# Swaps in an antibody Fv against a Bacillaceae helix-turn-helix domain-containing protein

Target sequence: MKHQIEEFELESRIGEWLEKSGYRKDYVAKRLGVGIRQLNKYINGDSFPSVPRLFMMAELFGCTADDLYRKKAPKP

Starting Fv, with heavy (HC) and light (LC) chains each numbered sequentially: VH: EVQLQESGPSLVKPSQTLSLTCSVTGDSVTRGAWNWIRKFPGNKLEYMGYIIGKGNTYYNPSLESRISITRDTSKNQYYLQLNSVTTEDTATYFCARLRPSTDEFYWGQGTTLTVSS VL: QAVVTQESALTTSPGETVTLTCRSSTGAVTTSNYANWVQEKPDHLFTGLIGGTSYRVPGVPARFSGSLIGDKAALTITGAQTEDEAIYFCALRYKIHWVFGGGTKLTVL

In silico complex, binder last:
Amino acid sequence: MKHQIEEFELESRIGEWLEKSGYRKDYVAKRLGVGIRQLNKYINGDSFPSVPRLFMMAELFGCTADDLYRKKAPKP
Amino acid sequence: EVQLQESGPSLVKPSQTLSLTCSVTGDSVTRGAWNWIRKFPGNKLEYMGYIIGKGNTYYNPSLESRISITRDTSKNQYYLQLNSVTTEDTATYFCARLRPSTDEFYWGQGTTLTVSS
Amino acid sequence: QAVVTQESALTTSPGETVTLTCRSSTGAVTTSNYANWVQEKPDHLFTGLIGGTSYRVPGVPARFSGSLIGDKAALTITGAQTEDEAIYFCALRYKIHWVFGGGTKLTVL
């Protein structure tokens, strides 16, 4: 189970929505209760927010969780 | 399914302000990004900008001095305003939304607006 | 600002495979450009075909596929049909902005 979750390919769109929102990274990090390094990891796809933080981001940016992550389609 | 319907005048005189409405059903304008795109005669498409549900906007730099995009969350509508129009603004105007599952634009039917004396 | 370039016209025959391309002036097209393909038929009938480089819109015939070929985004129609005669636009995303190509008129004879 743990191995399958780590191989689950998700595309992070948090960076896109951060830019669309016009908010500064330090403001968003503070609102989420994380450091800027951790927020950068969410943006880069190097780690995932907790479910509560995911929904906090969606509310803060004015979007949905589906806007913040997308499962990558199989390559042709 | 999200549906987008453009409405507004079909004719505007030069120097006036163009105003268009996009009525949204099947989703809330309070969430996501809501776009305007126009198609000129001769197959040229131009991305004009967006508004997100929280009210932040992005405008194409070529239009930034003249464009305004707003929304009314109670009516579930968003709007395009373009000031000081010229005949070069004659186009078919589309509202559009990216579909999260495919990342393709979901297009309205388009409304043709002519700028003429 | 970036320029997106498409073939102005292509001609094919029913049953043939045809590939339309979409080039960026800023460099190689990648999945970060979220290539979009849209079909236009008469009276401004816009139908989305492909988004995010390769994601076929539900209901779009399987003969339409999107990919990256070399430095370009590509739309391939495998076994073209006469009803595929249309203008095809691509769009590429640059951060939060979109740039459209000039469209390819596909003729099926």

All structures and outcomes here were computed, not measured in an assay.

## Round 1: LC R93K

The LC R93K swap was predicted to help binding, and it entered the parent sequence. In CDR-L3, lysine kept arginine's salt bridge to target E16 with less packing, and still sat near the like charge of target R13. HC S101 gained hydrogen bonds to target R13 and Y69, although HC D103 lost its bridge to target R70. The smaller cation may have let CDR-H3 settle differently.

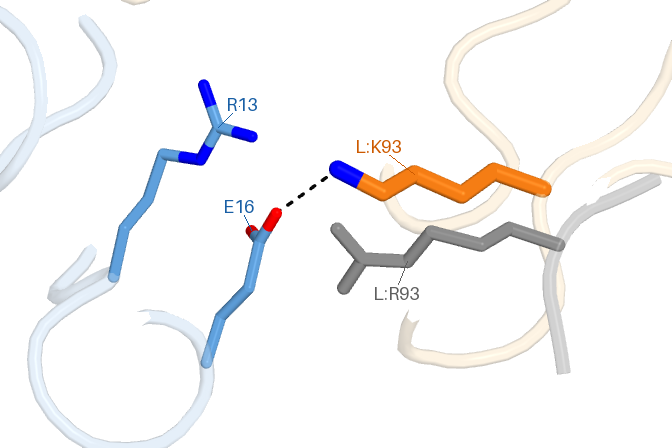
LC R93K beside target R13 and E16, with the old side chain gray, the new one orange and target residues blue. Here and below, any dashes link polar atoms that lie close in one sampled model; the discussion ignores those that don't recur across predictions.

## Round 2: HC K54I

Under HC K54I, the modelled interface became stronger, and the swap was carried forward. This CDR-H2 lysine had rested only against target G62, whereas isoleucine also reached target S21, Y23 and F61. That uncharged, partly aromatic patch probably suits a compact hydrophobe.

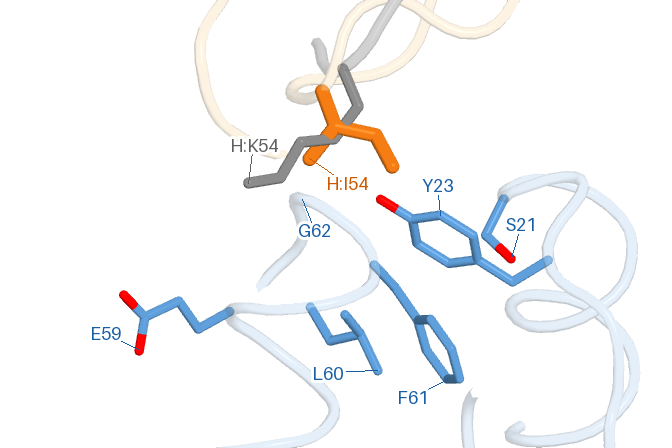
HC K54I with target S21, Y23, F61 and G62.

## Round 3: HC P100F

The HC P100F variant was a far weaker predicted binder than the parent sequence. In CDR-H3, proline had lain against target D66 and D67. Phenylalanine kept D67 and reached target E16, W17 and K20, but neighbouring HC S101 lost its backbone hydrogen bonds to target R13 and D66. The ring apparently came at the expense of the loop's seating.

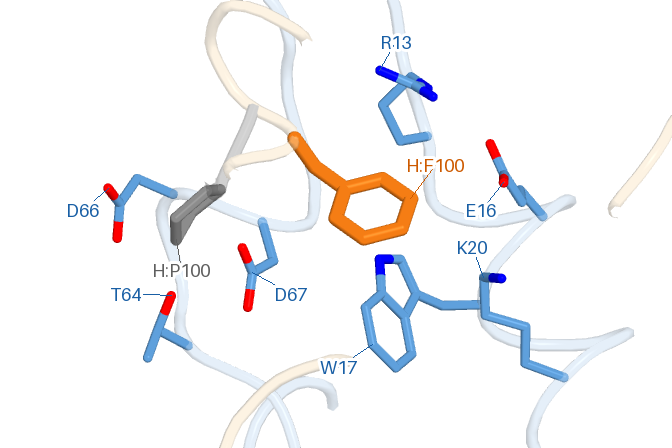
HC P100F with target R13, E16, W17, K20, D66 and D67.

## Round 4: HC R31H+I52D and LC Y34W

With HC R31H+I52D and LC Y34W present, the predicted hold loosened sharply. No reliable pose emerged. In the parent sequence, HC R31 had touched target T64, HC I52 target W17 and K20, and LC Y34 target R13 and R70. Aspartate against tryptophan looked unfavorable, but no swap was isolated.

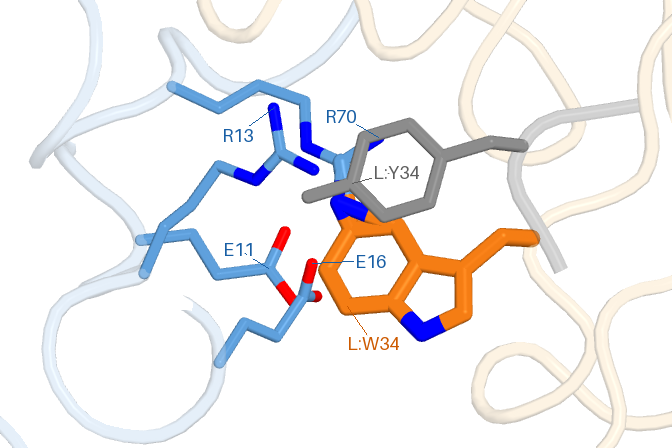
LC Y34W with target E11, R13, E16 and R70.

## Round 5: HC D103N

The HC D103N swap was predicted to hurt binding badly, and the complex could not be placed with confidence. The CDR-H3 aspartate had formed a salt bridge with target R13. Asparagine keeps the shape without the charge, so that pairing probably mattered despite nearby target E16.

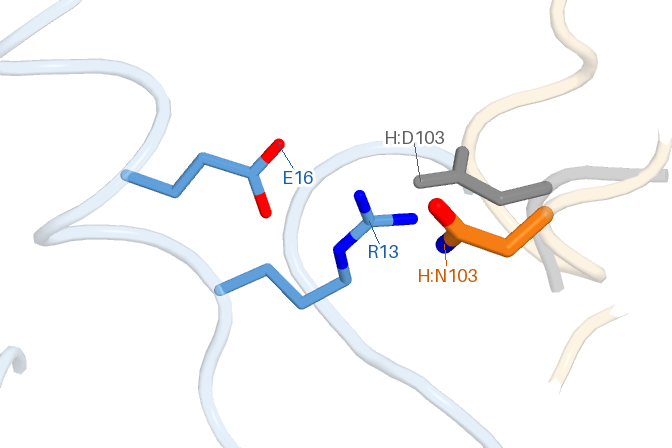
HC D103N laid onto the earlier design's pose, with target R13 and E16.

## Round 6: HC R31K+I52L and LC I96Y

Under HC R31K+I52L and LC I96Y, the modelled interface became much weaker. HC K31 only grazed target T64, while HC L52 kept isoleucine's partners and LC Y96 added a hydrogen bond to target E19. Elsewhere, HC S101 lost its bond to target D66. The blame could not be divided among the swaps.

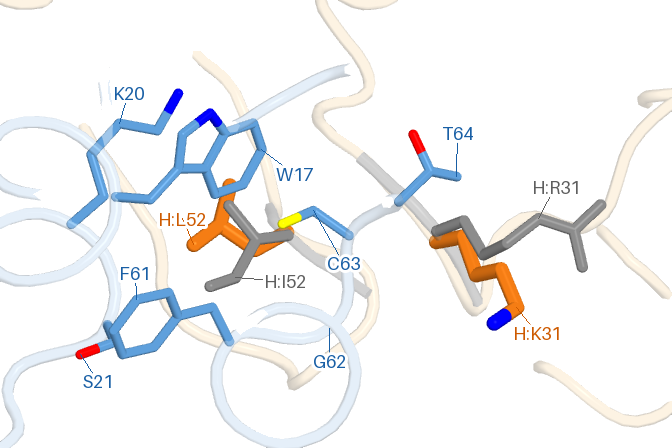
HC I52L and R31K with target W17, K20, G62, C63 and T64.

## Round 7: HC R31K+G32D+I54Y

The HC R31K+G32D+I54Y variant was a far weaker predicted binder, with no dependable pose. HC G32, in CDR-H1, had made a backbone hydrogen bond with target G62. Such a close approach may leave little room for aspartate, though the other swaps could equally have been responsible.

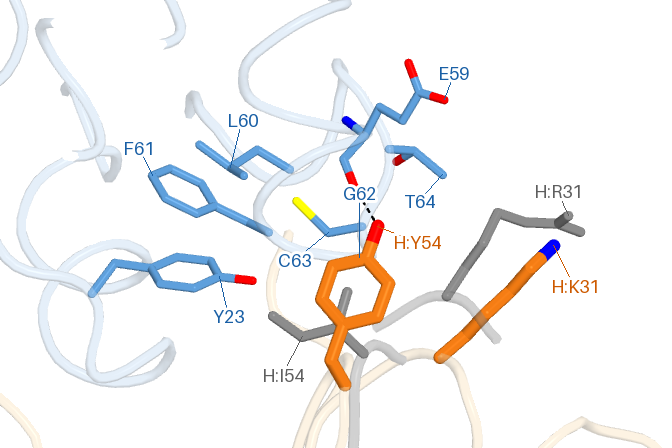
HC I54Y and R31K with target Y23, F61, G62 and T64.

## Round 8: HC I52M

With HC I52M present, the predicted hold loosened greatly. Methionine met target W17 and K20 just as isoleucine had, but other HC residues lost contact with target G62, T64 and D66. The stiffer, β-branched isoleucine may brace the surrounding loops better.

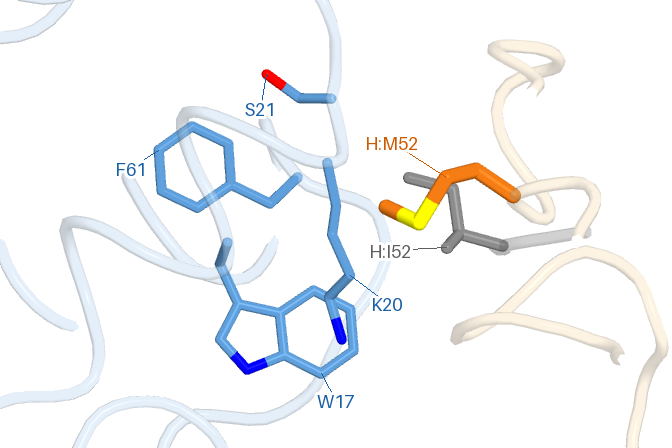
HC I52M with target W17, K20, S21 and F61.

## Round 9: HC R99Y

The HC R99Y swap was predicted to hurt binding. Neither residue touched the target consistently, so direct contacts did not explain it. The effect may have run through CDR-H3, where the backbone bond to target R13 moved from HC S101 to HC P100.

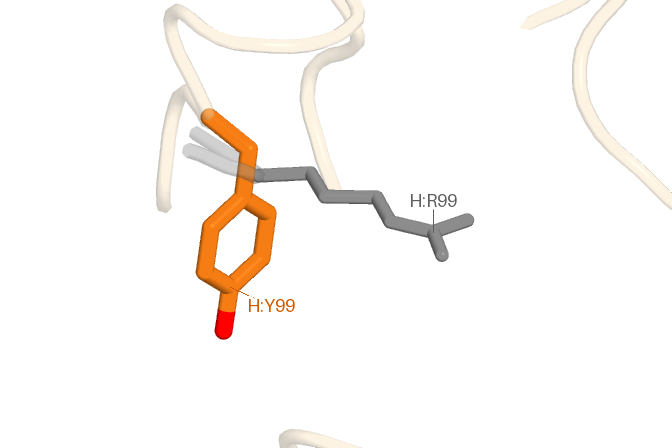
HC R99Y, with no target residue close enough to be drawn.

## Round 10: LC I96P

Under LC I96P, the modelled interface became far weaker. Isoleucine had leaned on target E19 and K20, and proline made no lasting contact. Besides giving up that packing against the helix, it may have reshaped CDR-L3.

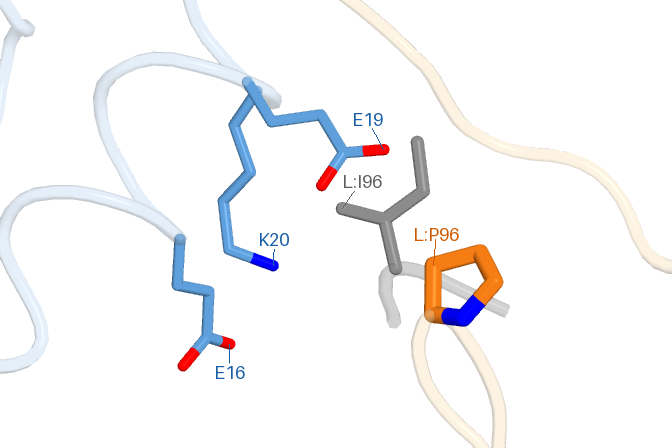
LC I96P with target E16, E19 and K20.

## Round 11: LC Y34Q

The LC Y34Q variant was a much weaker predicted binder than the parent sequence. The CDR-L1 tyrosine had hydrogen-bonded to target R13 and lain against both it and target R70. Glutamine bonded to target E11 and R70 but lost the packing, and HC S101 lost its hydrogen bonds. Polar contacts seemingly could not replace a ring beside these arginines.

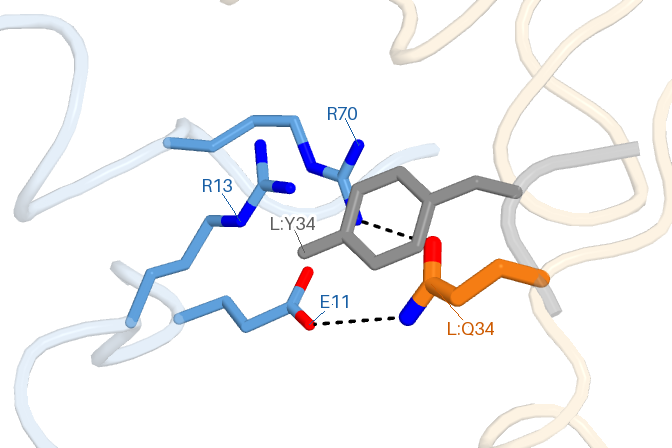
LC Y34Q with target E11, R13 and R70.

## Round 12: HC I54K+N56S and LC K95R

With HC I54K+N56S and LC K95R present, the predicted hold loosened. LC R95 gained a salt bridge to target E19, which lysine had only brushed. However, HC K54 gave up target S21 and Y23, and HC S56 lost asparagine's bond to the target K20 backbone. Undoing round 2 plausibly contributed, though it was not isolated here.

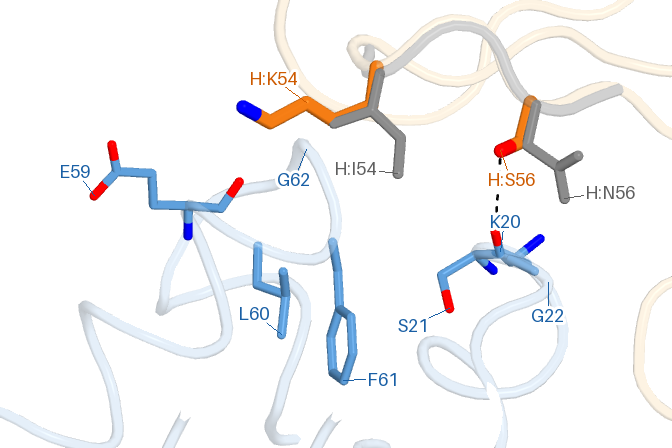
HC I54K and N56S with target K20, S21, F61 and G62.

## Round 13: HC S101K

The HC S101K swap was predicted to hurt binding severely. Serine had tied CDR-H3 to target R13, D66 and Y69 through hydrogen bonds involving backbone atoms. Lysine merely rested against target D66, suggesting that a long side chain prevented that close fit.

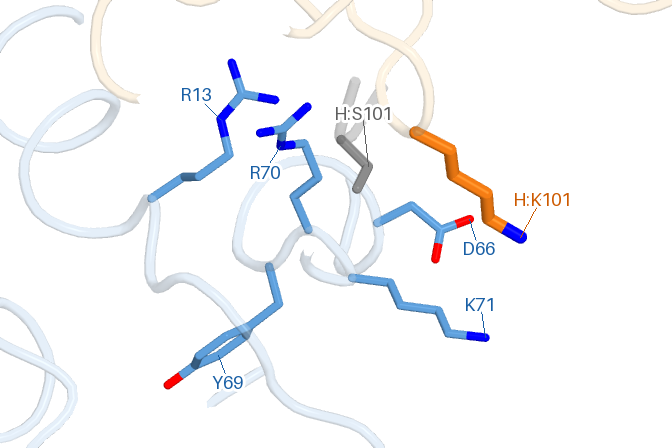
HC S101K with target R13, D66, Y69 and R70.

## Round 14: HC I54Y

Under HC I54Y, the modelled interface became much weaker. Tyrosine kept target F61 and G62 but extended to target L60 and E59, bonding to the latter's backbone. It left target S21 and Y23, which lysine had also missed, so the fit to that side of the patch probably mattered.

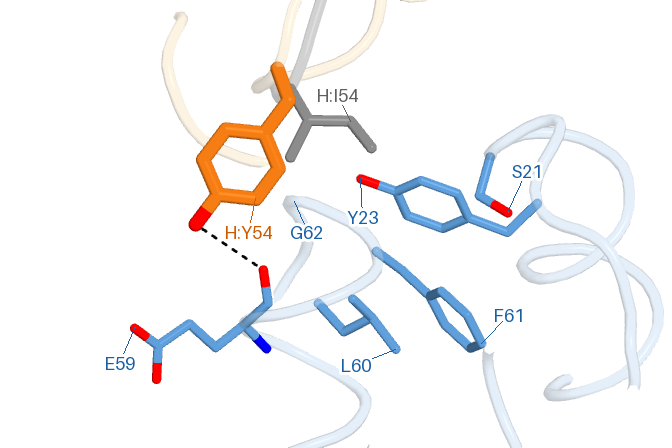
HC I54Y with target S21, Y23, E59, L60, F61 and G62.

## Round 15: HC S101Y

The HC S101Y variant was a far weaker predicted binder than the parent sequence. Tyrosine kept the backbone bond to target D66 and spread along the target's Y69–K71 strand, bonding to K71, but lost serine's bonds to target R13 and Y69. As with lysine, bulk seemed a poor trade.

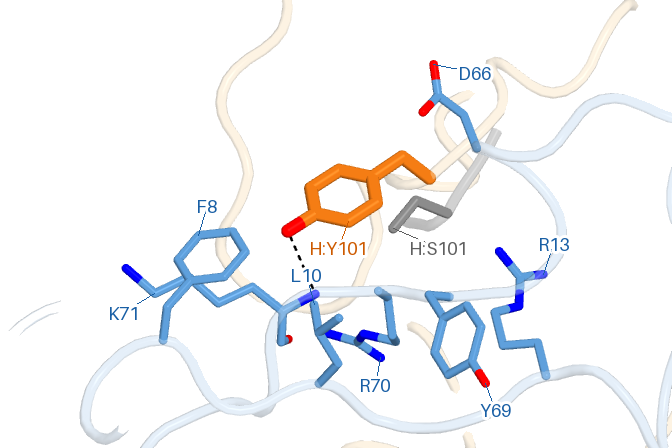
HC S101Y with target R13, D66, Y69, R70 and K71.

## Round 16: HC N56I

With HC N56I present, the predicted hold loosened drastically, leaving no trustworthy pose. The CDR-H2 asparagine had hydrogen-bonded to the backbone of target K20 and S21 at the end of a helix, which an isoleucine side chain cannot do.

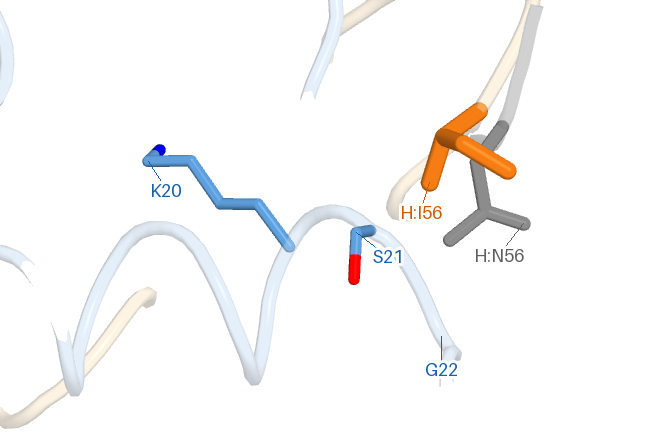
HC N56I laid onto the earlier design's pose, with target K20, S21 and G22.

## Round 17: HC N56Q

The HC N56Q swap was predicted to hurt binding greatly. Glutamine still touched target S21 but made neither of asparagine's hydrogen bonds. Its extra methylene probably put the amide out of register with the backbone.

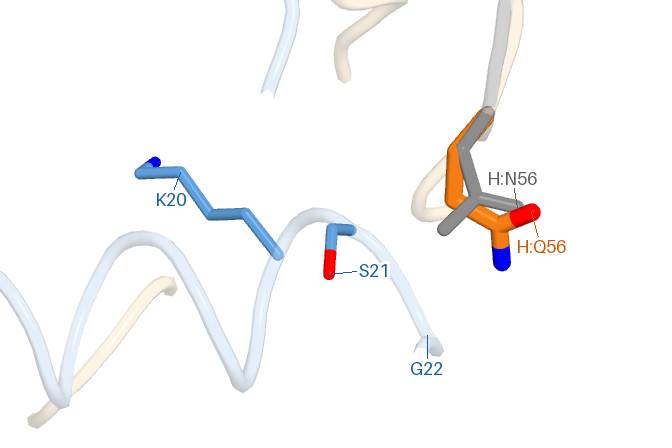
HC N56Q with target K20, S21 and G22.

## Round 18: HC A33E+R99Y+P100F

Under HC A33E+R99Y+P100F, the modelled interface became stronger, and all three swaps were kept. Where the CDR-H1 alanine had only skimmed target W17 and K20, glutamate formed a salt bridge with K20, despite nearby target E16. HC F100 nestled against target R13, E16, W17, K20 and D67, with backbone bonds to R13 and D67, which HC Y99 just brushed. HC Y50 gained a hydrogen bond to target K20, and HC D103 regained target R70.

HC R99Y and P100F had each been unfavorable alone. Glutamate may have positioned target K20 to accommodate the ring, but HC A33E was never tried alone, so the credit belonged to the combination.

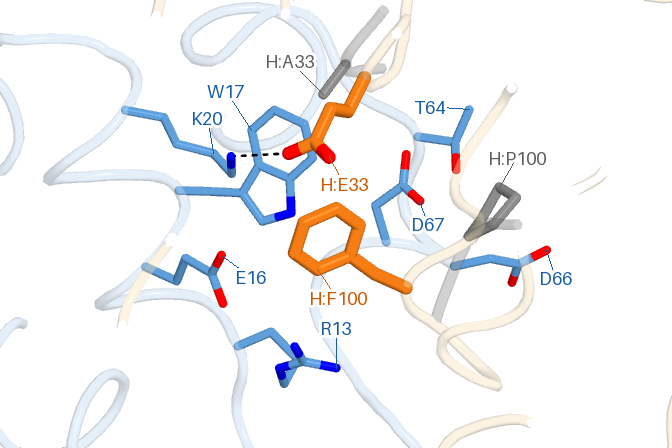
HC P100F and A33E with target R13, E16, W17, K20 and D67.

## What the predictions favor against this target

The best design carried LC R93K and HC A33E+K54I+R99Y+P100F, and was predicted to bind far better than the start, in a confidently modelled pose.

Final sequence: VH: EVQLQESGPSLVKPSQTLSLTCSVTGDSVTRGEWNWIRKFPGNKLEYMGYIIGIGNTYYNPSLESRISITRDTSKNQYYLQLNSVTTEDTATYFCARLYFSTDEFYWGQGTTLTVSS VL: QAVVTQESALTTSPGETVTLTCRSSTGAVTTSNYANWVQEKPDHLFTGLIGGTSYRVPGVPARFSGSLIGDKAALTITGAQTEDEAIYFCALKYKIHWVFGGGTKLTVL

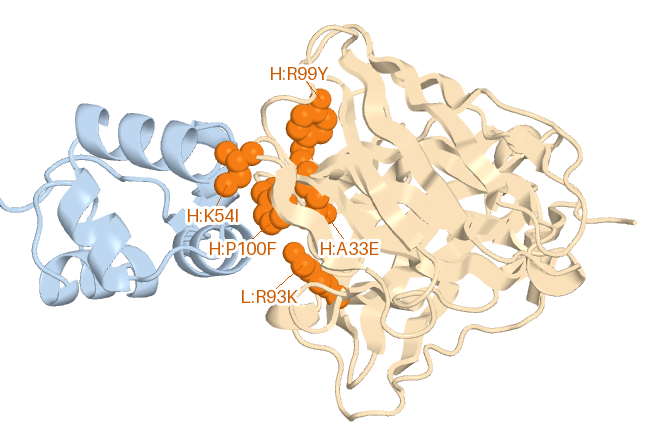
The final complex, with the target pale blue, the binder pale orange and side chains that differ from the start as orange spheres.

The predictions favored matching the target's charges: aspartate at HC 103 for target R13 and R70, and lysine at LC 93 for target E16. Glutamate at HC 33, facing target K20, was favored together with HC Y99 and F100.

Packing was best served by isoleucine at HC 52 against target W17 and K20, at HC 54 against target S21, F61 and G62, and at LC 96 against the helix bearing target E16, plus tyrosine at LC 34 beside target R13 and R70. Near the target's backbone, the models preferred asparagine at HC 56 and serine at HC 101, and the best design retained HC G32 against target G62.

They argued against neutralizing HC 103, enlarging HC 54, 56 or 101, putting proline at LC 96, and introducing HC Y99 or F100 alone. New contacts seldom compensated for disturbing the close fit already there.